Designing a nanobody against a putative pterin-4-alpha-carbinolamine dehydratase

Target, from Sphingomonadales: MVERLSELDRDEALDGLTEWDWDESRDAISRRFVFADFNEAFGFMTRVALLAEKADHHPEWSNVWNRVDIVLTTHDAGGLSARDIDMAEAIDALVG

Starting nanobody: QVQLVESGGGVVQTGDSLMLSCTVSGHTLSTLHAGWFRQTPRKQREFVAAILRINDETIYGNSVKGRFTVSRDNAKNMVYLRMNSLKPEDTAVYFCAVRSKSGGPLQSERAYDYWGQGTQVTVSS

The predicted pose of the binder on its target:
Amino acid sequence: MVERLSELDRDEALDGLTEWDWDESRDAISRRFVFADFNEAFGFMTRVALLAEKADHHPEWSNVWNRVDIVLTTHDAGGLSARDIDMAEAIDALVG
Amino acid sequence: QVQLVESGGGVVQTGDSLMLSCTVSGHTLSTLHAGWFRQTPRKQREFVAAILRINDETIYGNSVKGRFTVSRDNAKNMVYLRMNSLKPEDTAVYFCAVRSKSGGPLQSERAYDYWGQGTQVTVSS
Repeated sequence: MVERLSELDRDEALDGLTEWDWDESRDAISRRFVFADFNEAFGFMTRVALLAEKADHHPEWSNVWNRVDIVLTTHDAGGLSARDIDMAEAIDALVG
Repeated sequence: QVQLVESGGGVVQTGDSLMLSCTVSGHTLSTLHAGWFRQTPRKQREFVAAILRINDETIYGNSVKGRFTVSRDNAKNMVYLRMNSLKPEDTAVYFCAVRSKSGGPLQSERAYDYWGQGTQVTVSS
């Protein structure tokens, strides 16, 4: 069973995820990625999809042309969990 | 060989405006994406702004959005950064960068192939 992060653990984890914005109302984190074109954006999305399937943890996301918006939260936990933090770190590693 | 030279830096007061220029030589700017980054001694290089070759779409870092404007003049092979409402926290060395090849997101310094030497901007209180 995946638990929602405590306020302390959340704040500590978010200190390491400086590019992600925390949405308090949903207890979710989000990041917008902007690429040069659709080919780059879709290639990135394909890599994220493989990570998500391997982890069995899938983002809420959207793509418009060269932009990819990713939102991470854990519905079963009612907010952010360690799974979201792990996924955000993995995504950050893809872009370096 | 591609070279980028920033100019226009200096010492200004809080609330002032300043315009930085970046001269690109050795490559045609209209085929490039261009960006601005800044560096303070204690922090990693921070994304400031970018302008895409396609439709001149612009992207801004959260800390400068609404105050800074990136633009370019392809005929002069120059990239500009207009900085309004300057604050002491905007004090940094500002770097121009361009990218000709596919890569990561334009907010990432690793997406850029060529970099200038930087120009110092100092904002006094």

The site centres on the target's strand from Arg32 to Val34, the adjoining Phe35 and Ala36, and helical Glu40. The binder's CDR3 runs along this stretch and reaches Val95 and Gly96, while CDR2 meets Val34, Asn66 and Arg67. Numbering is sequential along each chain, with no antibody scheme.

However plausible, the structures and binding effects here are all computed, never measured. Every swap is in the binder, and each variant is made from and compared with the baseline, the best design so far.

Variant 1. Swap leucine 52 to asparagine, glutamate 57 to glutamine and arginine 110 to tryptophan; predicted binding is greatly diminished. No reliable pose emerges. Glu57 pairs with the target's Arg67, a salt bridge that neutral glutamine cannot make, but the other swaps may also contribute.

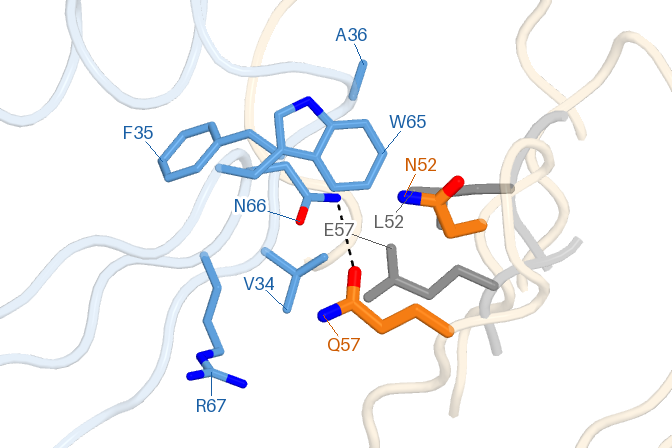
Glutamate 57 to glutamine and leucine 52 to asparagine near target Val34, Asn66 and Arg67, with old side chains gray, new ones orange and target residues blue. These views use one predicted model apiece and draw its polar contacts as dashes; the description keeps to bonds found in a majority of the models.

Variant 2. Threonine 58 to valine, serine 102 to aspartate and glutamine 107 to valine. The computed call: far worse, with no settled placement. Valine lacks the amide with which Gln107 can hydrogen-bond to the target backbone at Arg32 and Val34, and aspartate could bring negative charge beside the target's Glu40.

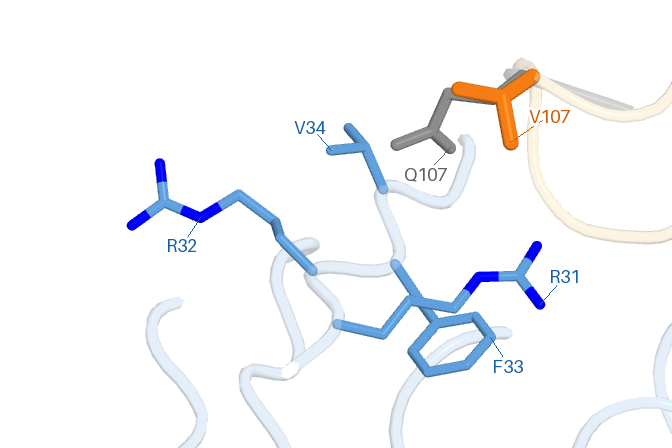
Glutamine 107 to valine, laid onto the earlier pose beside target Arg32 and Val34.

Variant 3. Following histidine 33 to tryptophan, isoleucine 54 to serine and glutamate 57 to arginine, predicted affinity decreases sharply. The docking is unresolved. Arg57 would face the target's Arg67 with like charge, and tryptophan might crowd the spot where His33 rests on the target's Ala36.

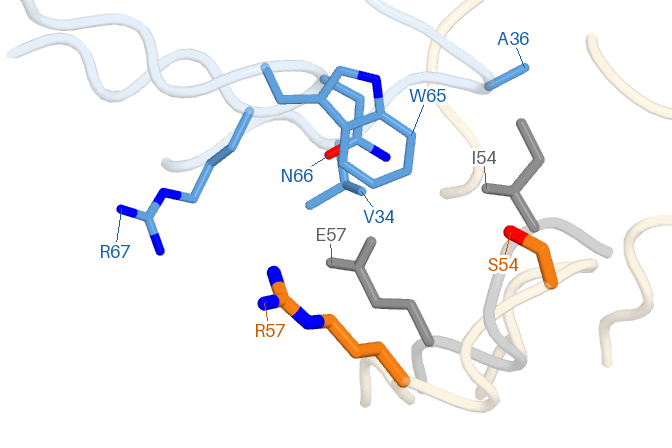
Glutamate 57 to arginine and isoleucine 54 to serine near target Ala36, Asn66 and Arg67.

Variant 4. Swap glutamate 57 to arginine, isoleucine 59 to threonine, arginine 99 to lysine and glycine 104 to aspartate; modelled binding is much diminished. The binder finds no dependable position. Besides repeating the charge reversal, this variant puts a polar group where Ile59 covers the target's Val34, and an acid near its Glu40.

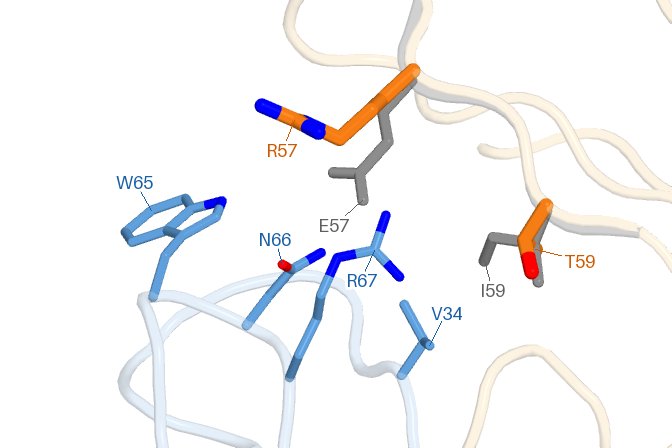
Glutamate 57 to arginine and isoleucine 59 to threonine, laid onto the earlier pose near target Val34 and Arg67.

Variant 5. Serine 102, leucine 106 and serine 108, each to arginine. The predicted call: far worse, and the complex is undefined. Leu106 pairs its backbone with the target's Val34 in largely nonpolar surroundings, which may accommodate long, charged side chains poorly.

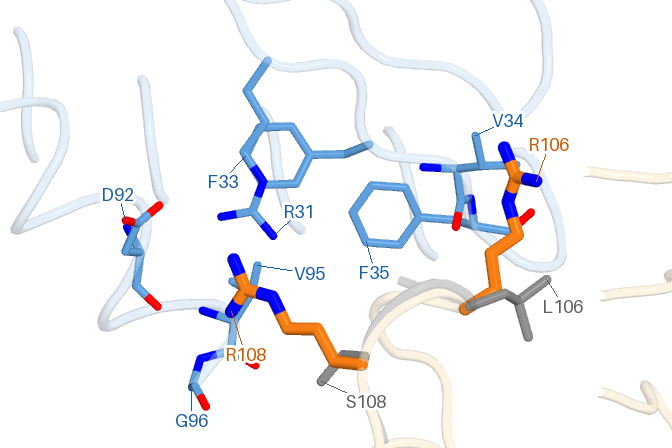
Leucine 106 and serine 108 to arginine, laid onto the earlier pose near target Val34, Phe35 and Val95.

Variant 6. After glycine 103 to arginine, glycine 104 to phenylalanine and leucine 106 to lysine, expected affinity decreases steeply. No convincing pose remains. Gly103 hydrogen-bonds through its backbone to the target's Glu40; enlarging both glycines together may distort this stretch, while position 106 again takes a charge.

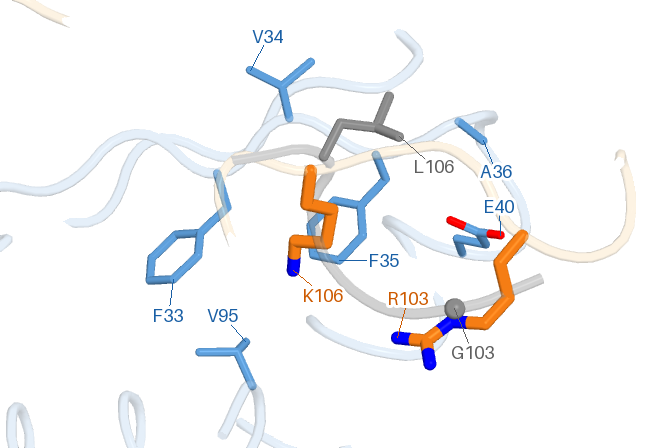
Glycine 103 to arginine and leucine 106 to lysine, laid onto the earlier pose near target Phe35 and Glu40.

Variant 7. Swap isoleucine 54 to proline, arginine 99 to glycine and proline 105 to arginine; predicted binding is severely diminished, with placement uncertain. Pro105 nestles against the target's Phe33, Phe35 and Val95, a greasy patch that probably disfavors arginine. Arg99's salt bridge to Glu40 is also given up, so no single cause stands out.

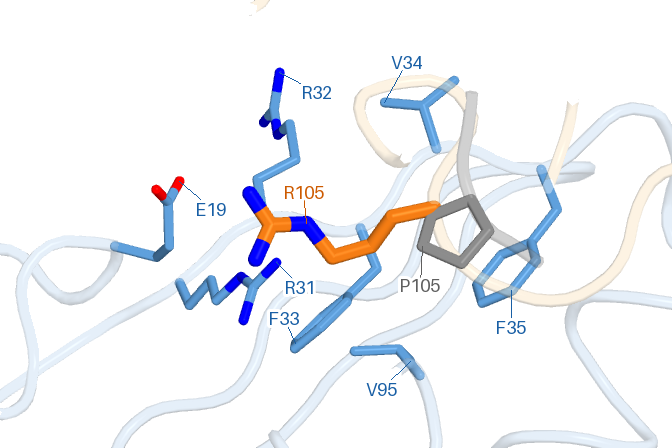
Proline 105 to arginine, laid onto the earlier pose beside target Phe33, Phe35 and Val95.

Variant 8. Leucine 106 to tryptophan, alone. The computed call: far worse. This one swap leaves the complex without a credible pose. The large indole ring may not fit while the backbone stays paired with the target's Val34.

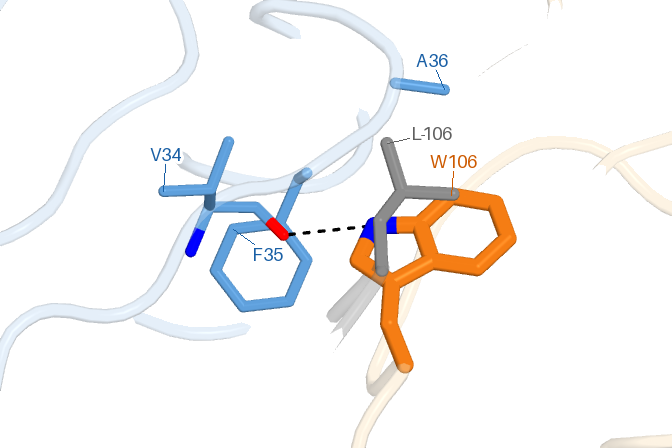
Leucine 106 to tryptophan beside target Val34, Phe35 and Ala36.

Variant 9. Following isoleucine 59 to methionine, glycine 103 to aspartate and leucine 106 to phenylalanine, predicted affinity is roughly maintained. Met59 still covers the target's Val34, and Phe106 keeps the backbone pairing while adding packing on Val34, Phe35 and Ala36. However, Asp103 sits near the like-charged Glu40, and the Arg99 salt bridge, the His33 packing and Gln107's bond to Val34 disappear. Gains and losses may cancel, and the baseline remains the starting design.

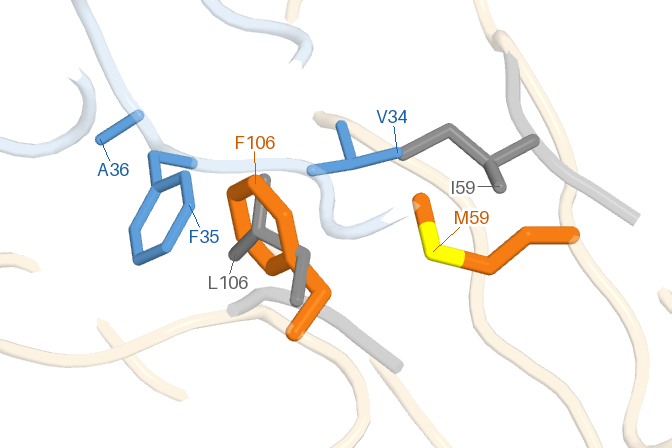
Leucine 106 to phenylalanine and isoleucine 59 to methionine near target Val34, Phe35 and Ala36.

Variant 10. Swap isoleucine 54 to glutamate; modelled binding is enhanced. Ile54 only grazes the target's Ala36, and Glu54 has no lasting partner. Elsewhere, framework Asn62 gains a backbone hydrogen bond to the target's Glu19, but variant 9 has that too, so the contacts do not really explain the gain. Glu54 enters the baseline.

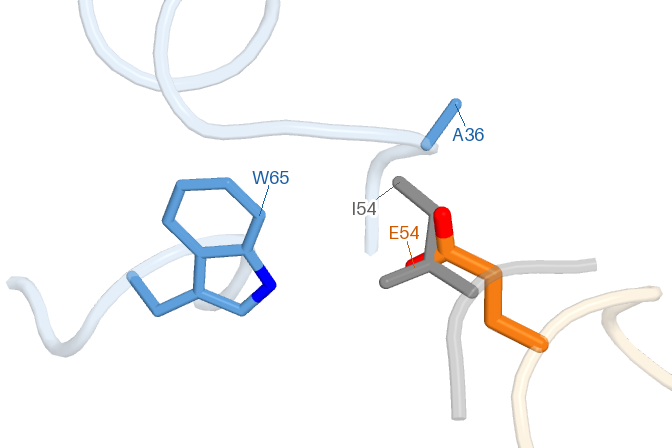
Isoleucine 54 to glutamate near target Ala36 and Trp65.

Variant 11. Glutamine 107 to phenylalanine. The predicted call: far worse, with no trustworthy docking. A phenyl ring cannot replace glutamine's hydrogen bonds to the target backbone at Arg32 and Val34. Because the swap stands alone, it strengthens the suspicion from variant 2 that this amide matters.

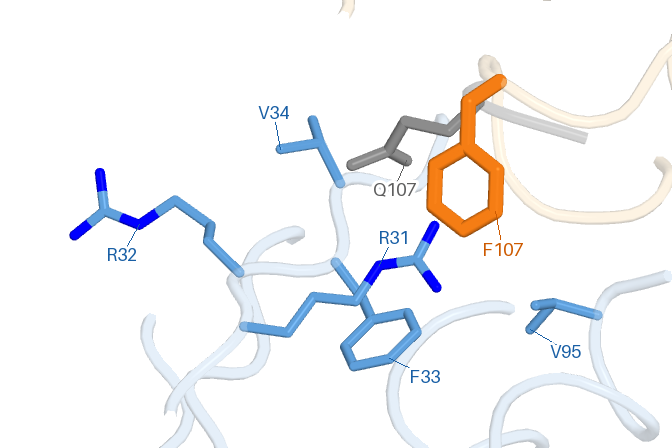
Glutamine 107 to phenylalanine beside target Arg32, Phe33 and Val34.

Variant 12. With threonine 28 to serine, alanine 34 to methionine and proline 105 to isoleucine, expected affinity decreases greatly. The pose is unresolved. Only Pro105 has steady contacts, on the target's Phe35 and Val95. Isoleucine is also nonpolar, so proline's shape may matter, although Met34 could instead disturb the nanobody's own fold.

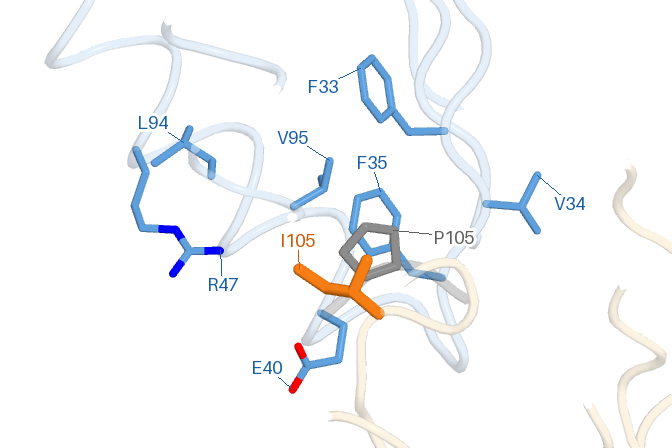
Proline 105 to isoleucine near target Phe33, Phe35 and Val95.

Variant 13. Swap isoleucine 59 to valine, serine 102 to glycine and glycine 103 to histidine; predicted binding is enhanced. Val59 keeps the packing on the target's Val34, while Gly102 and His103 merely brush Glu40, without the earlier backbone bond. Glu57 regains a hydrogen bond to the target's Asn66, and Leu106 now rests on Phe35, suggesting a subtly better seating. All three swaps are carried forward.

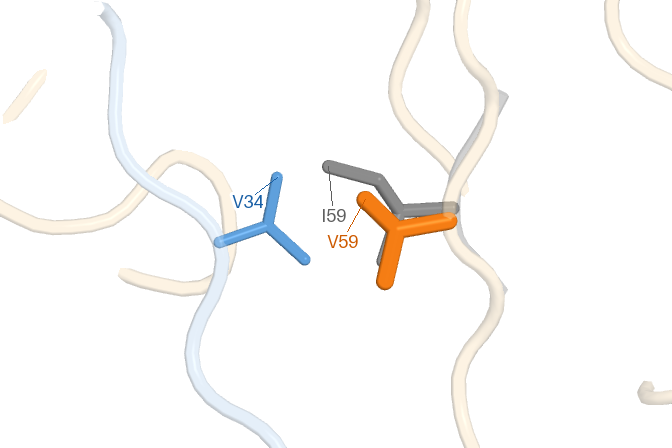
Isoleucine 59 to valine beside target Val34.

Variant 14. Leucine 106 to methionine, glutamate 109 to proline, arginine 110 to tyrosine and alanine 111 to glycine. The computed call: better. Flexible Met106 keeps the backbone pairing and extends its packing from the target's Phe35 to Ala36. Pro109 and Tyr110 lie against Gly96, with Tyr110 also covering Val95, where their predecessors made little or no contact. Gly111 has no steady partner. Arg99 loses its salt bridge, but His103 and the Gly104 backbone now hydrogen-bond to Glu40. The broader packing plausibly helps, and all four swaps join the baseline.

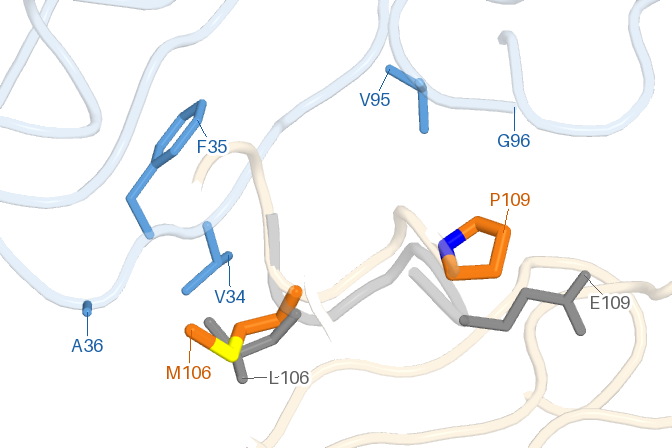
Leucine 106 to methionine and glutamate 109 to proline near target Phe35, Ala36 and Gly96.

Variant 15. Following glutamate 57 to proline, glycine 104 to leucine, proline 109 to phenylalanine and tyrosine 110 to arginine, predicted affinity decreases sharply. The pose shifts. Pro57 touches the target's Trp65 in place of the bonds to Asn66 and Arg67, and Leu104 trades the Glu40 bond for packing on Val95. Phe109 loses Gly96, Arg110 loses Val95, and the binder's Lys65 approaches the like-charged Arg32. The new packing apparently cannot offset these costs.

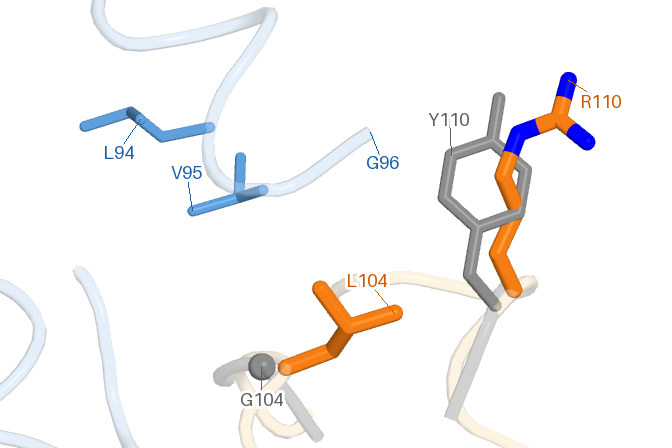
Tyrosine 110 to arginine and glycine 104 to leucine near target Val95 and Gly96, with the old binder laid onto the new pose.

Variant 16. Swap glycine 102 to leucine, glycine 104 to arginine, proline 109 to isoleucine and tyrosine 110 to phenylalanine; modelled binding is greatly diminished. No firm placement results. Arginine might seem to suit the target's Glu40, but Gly104 binds it through the backbone, perhaps with no room for a side chain. Changes to the packing at Val95 and Gly96 could also contribute.

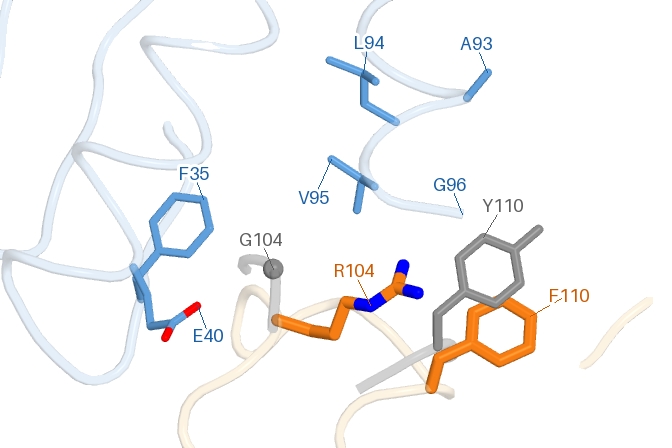
Glycine 104 to arginine and tyrosine 110 to phenylalanine near target Glu40, Val95 and Gly96.

The best design is variant 14, which also carries the swaps of variants 10 and 13. It is predicted to bind far better than the start, with a confidently modelled interface.

Final nanobody: QVQLVESGGGVVQTGDSLMLSCTVSGHTLSTLHAGWFRQTPRKQREFVAAILRENDETVYGNSVKGRFTVSRDNAKNMVYLRMNSLKPEDTAVYFCAVRSKGHGPMQSPYGYDYWGQGTQVTVSS

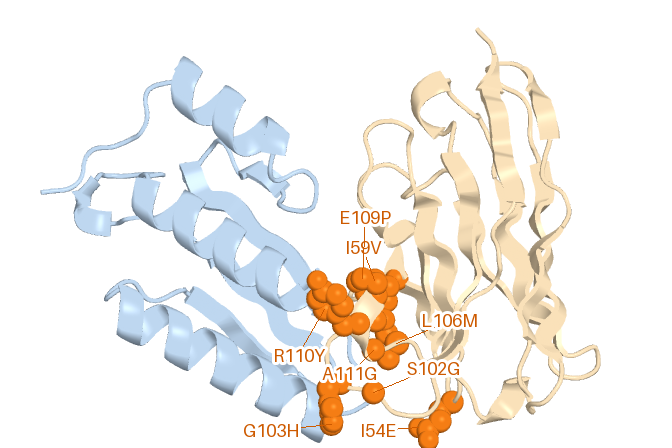
The whole final complex, with the target pale blue, the binder pale orange and side chains that differ from the start as orange spheres.

The predictions favor a CDR3 that follows the target's strand and covers the nonpolar surface beside it. That means Pro105 on the target's Phe33, Phe35 and Val95, Gln107 bonding to the backbone of Arg32 and Val34, and a moderately sized hydrophobic residue such as methionine at 106. The target's Glu40 is met by His103 and the Gly104 backbone, and its Val95 and Gly96 by Ser108, Pro109 and Tyr110. Outside CDR3, the models favor Glu57 opposite Arg67, a nonpolar residue at 59 over Val34, and glutamate at 54, while Asn62 bonds to the target around Glu19.

The clearest things to avoid are tryptophan at 106 and phenylalanine at 107, each predicted to be very damaging alone. Replacing Glu57, Gly104 or Pro105, or putting positive charge at 106, also fares badly every time, though always alongside other swaps.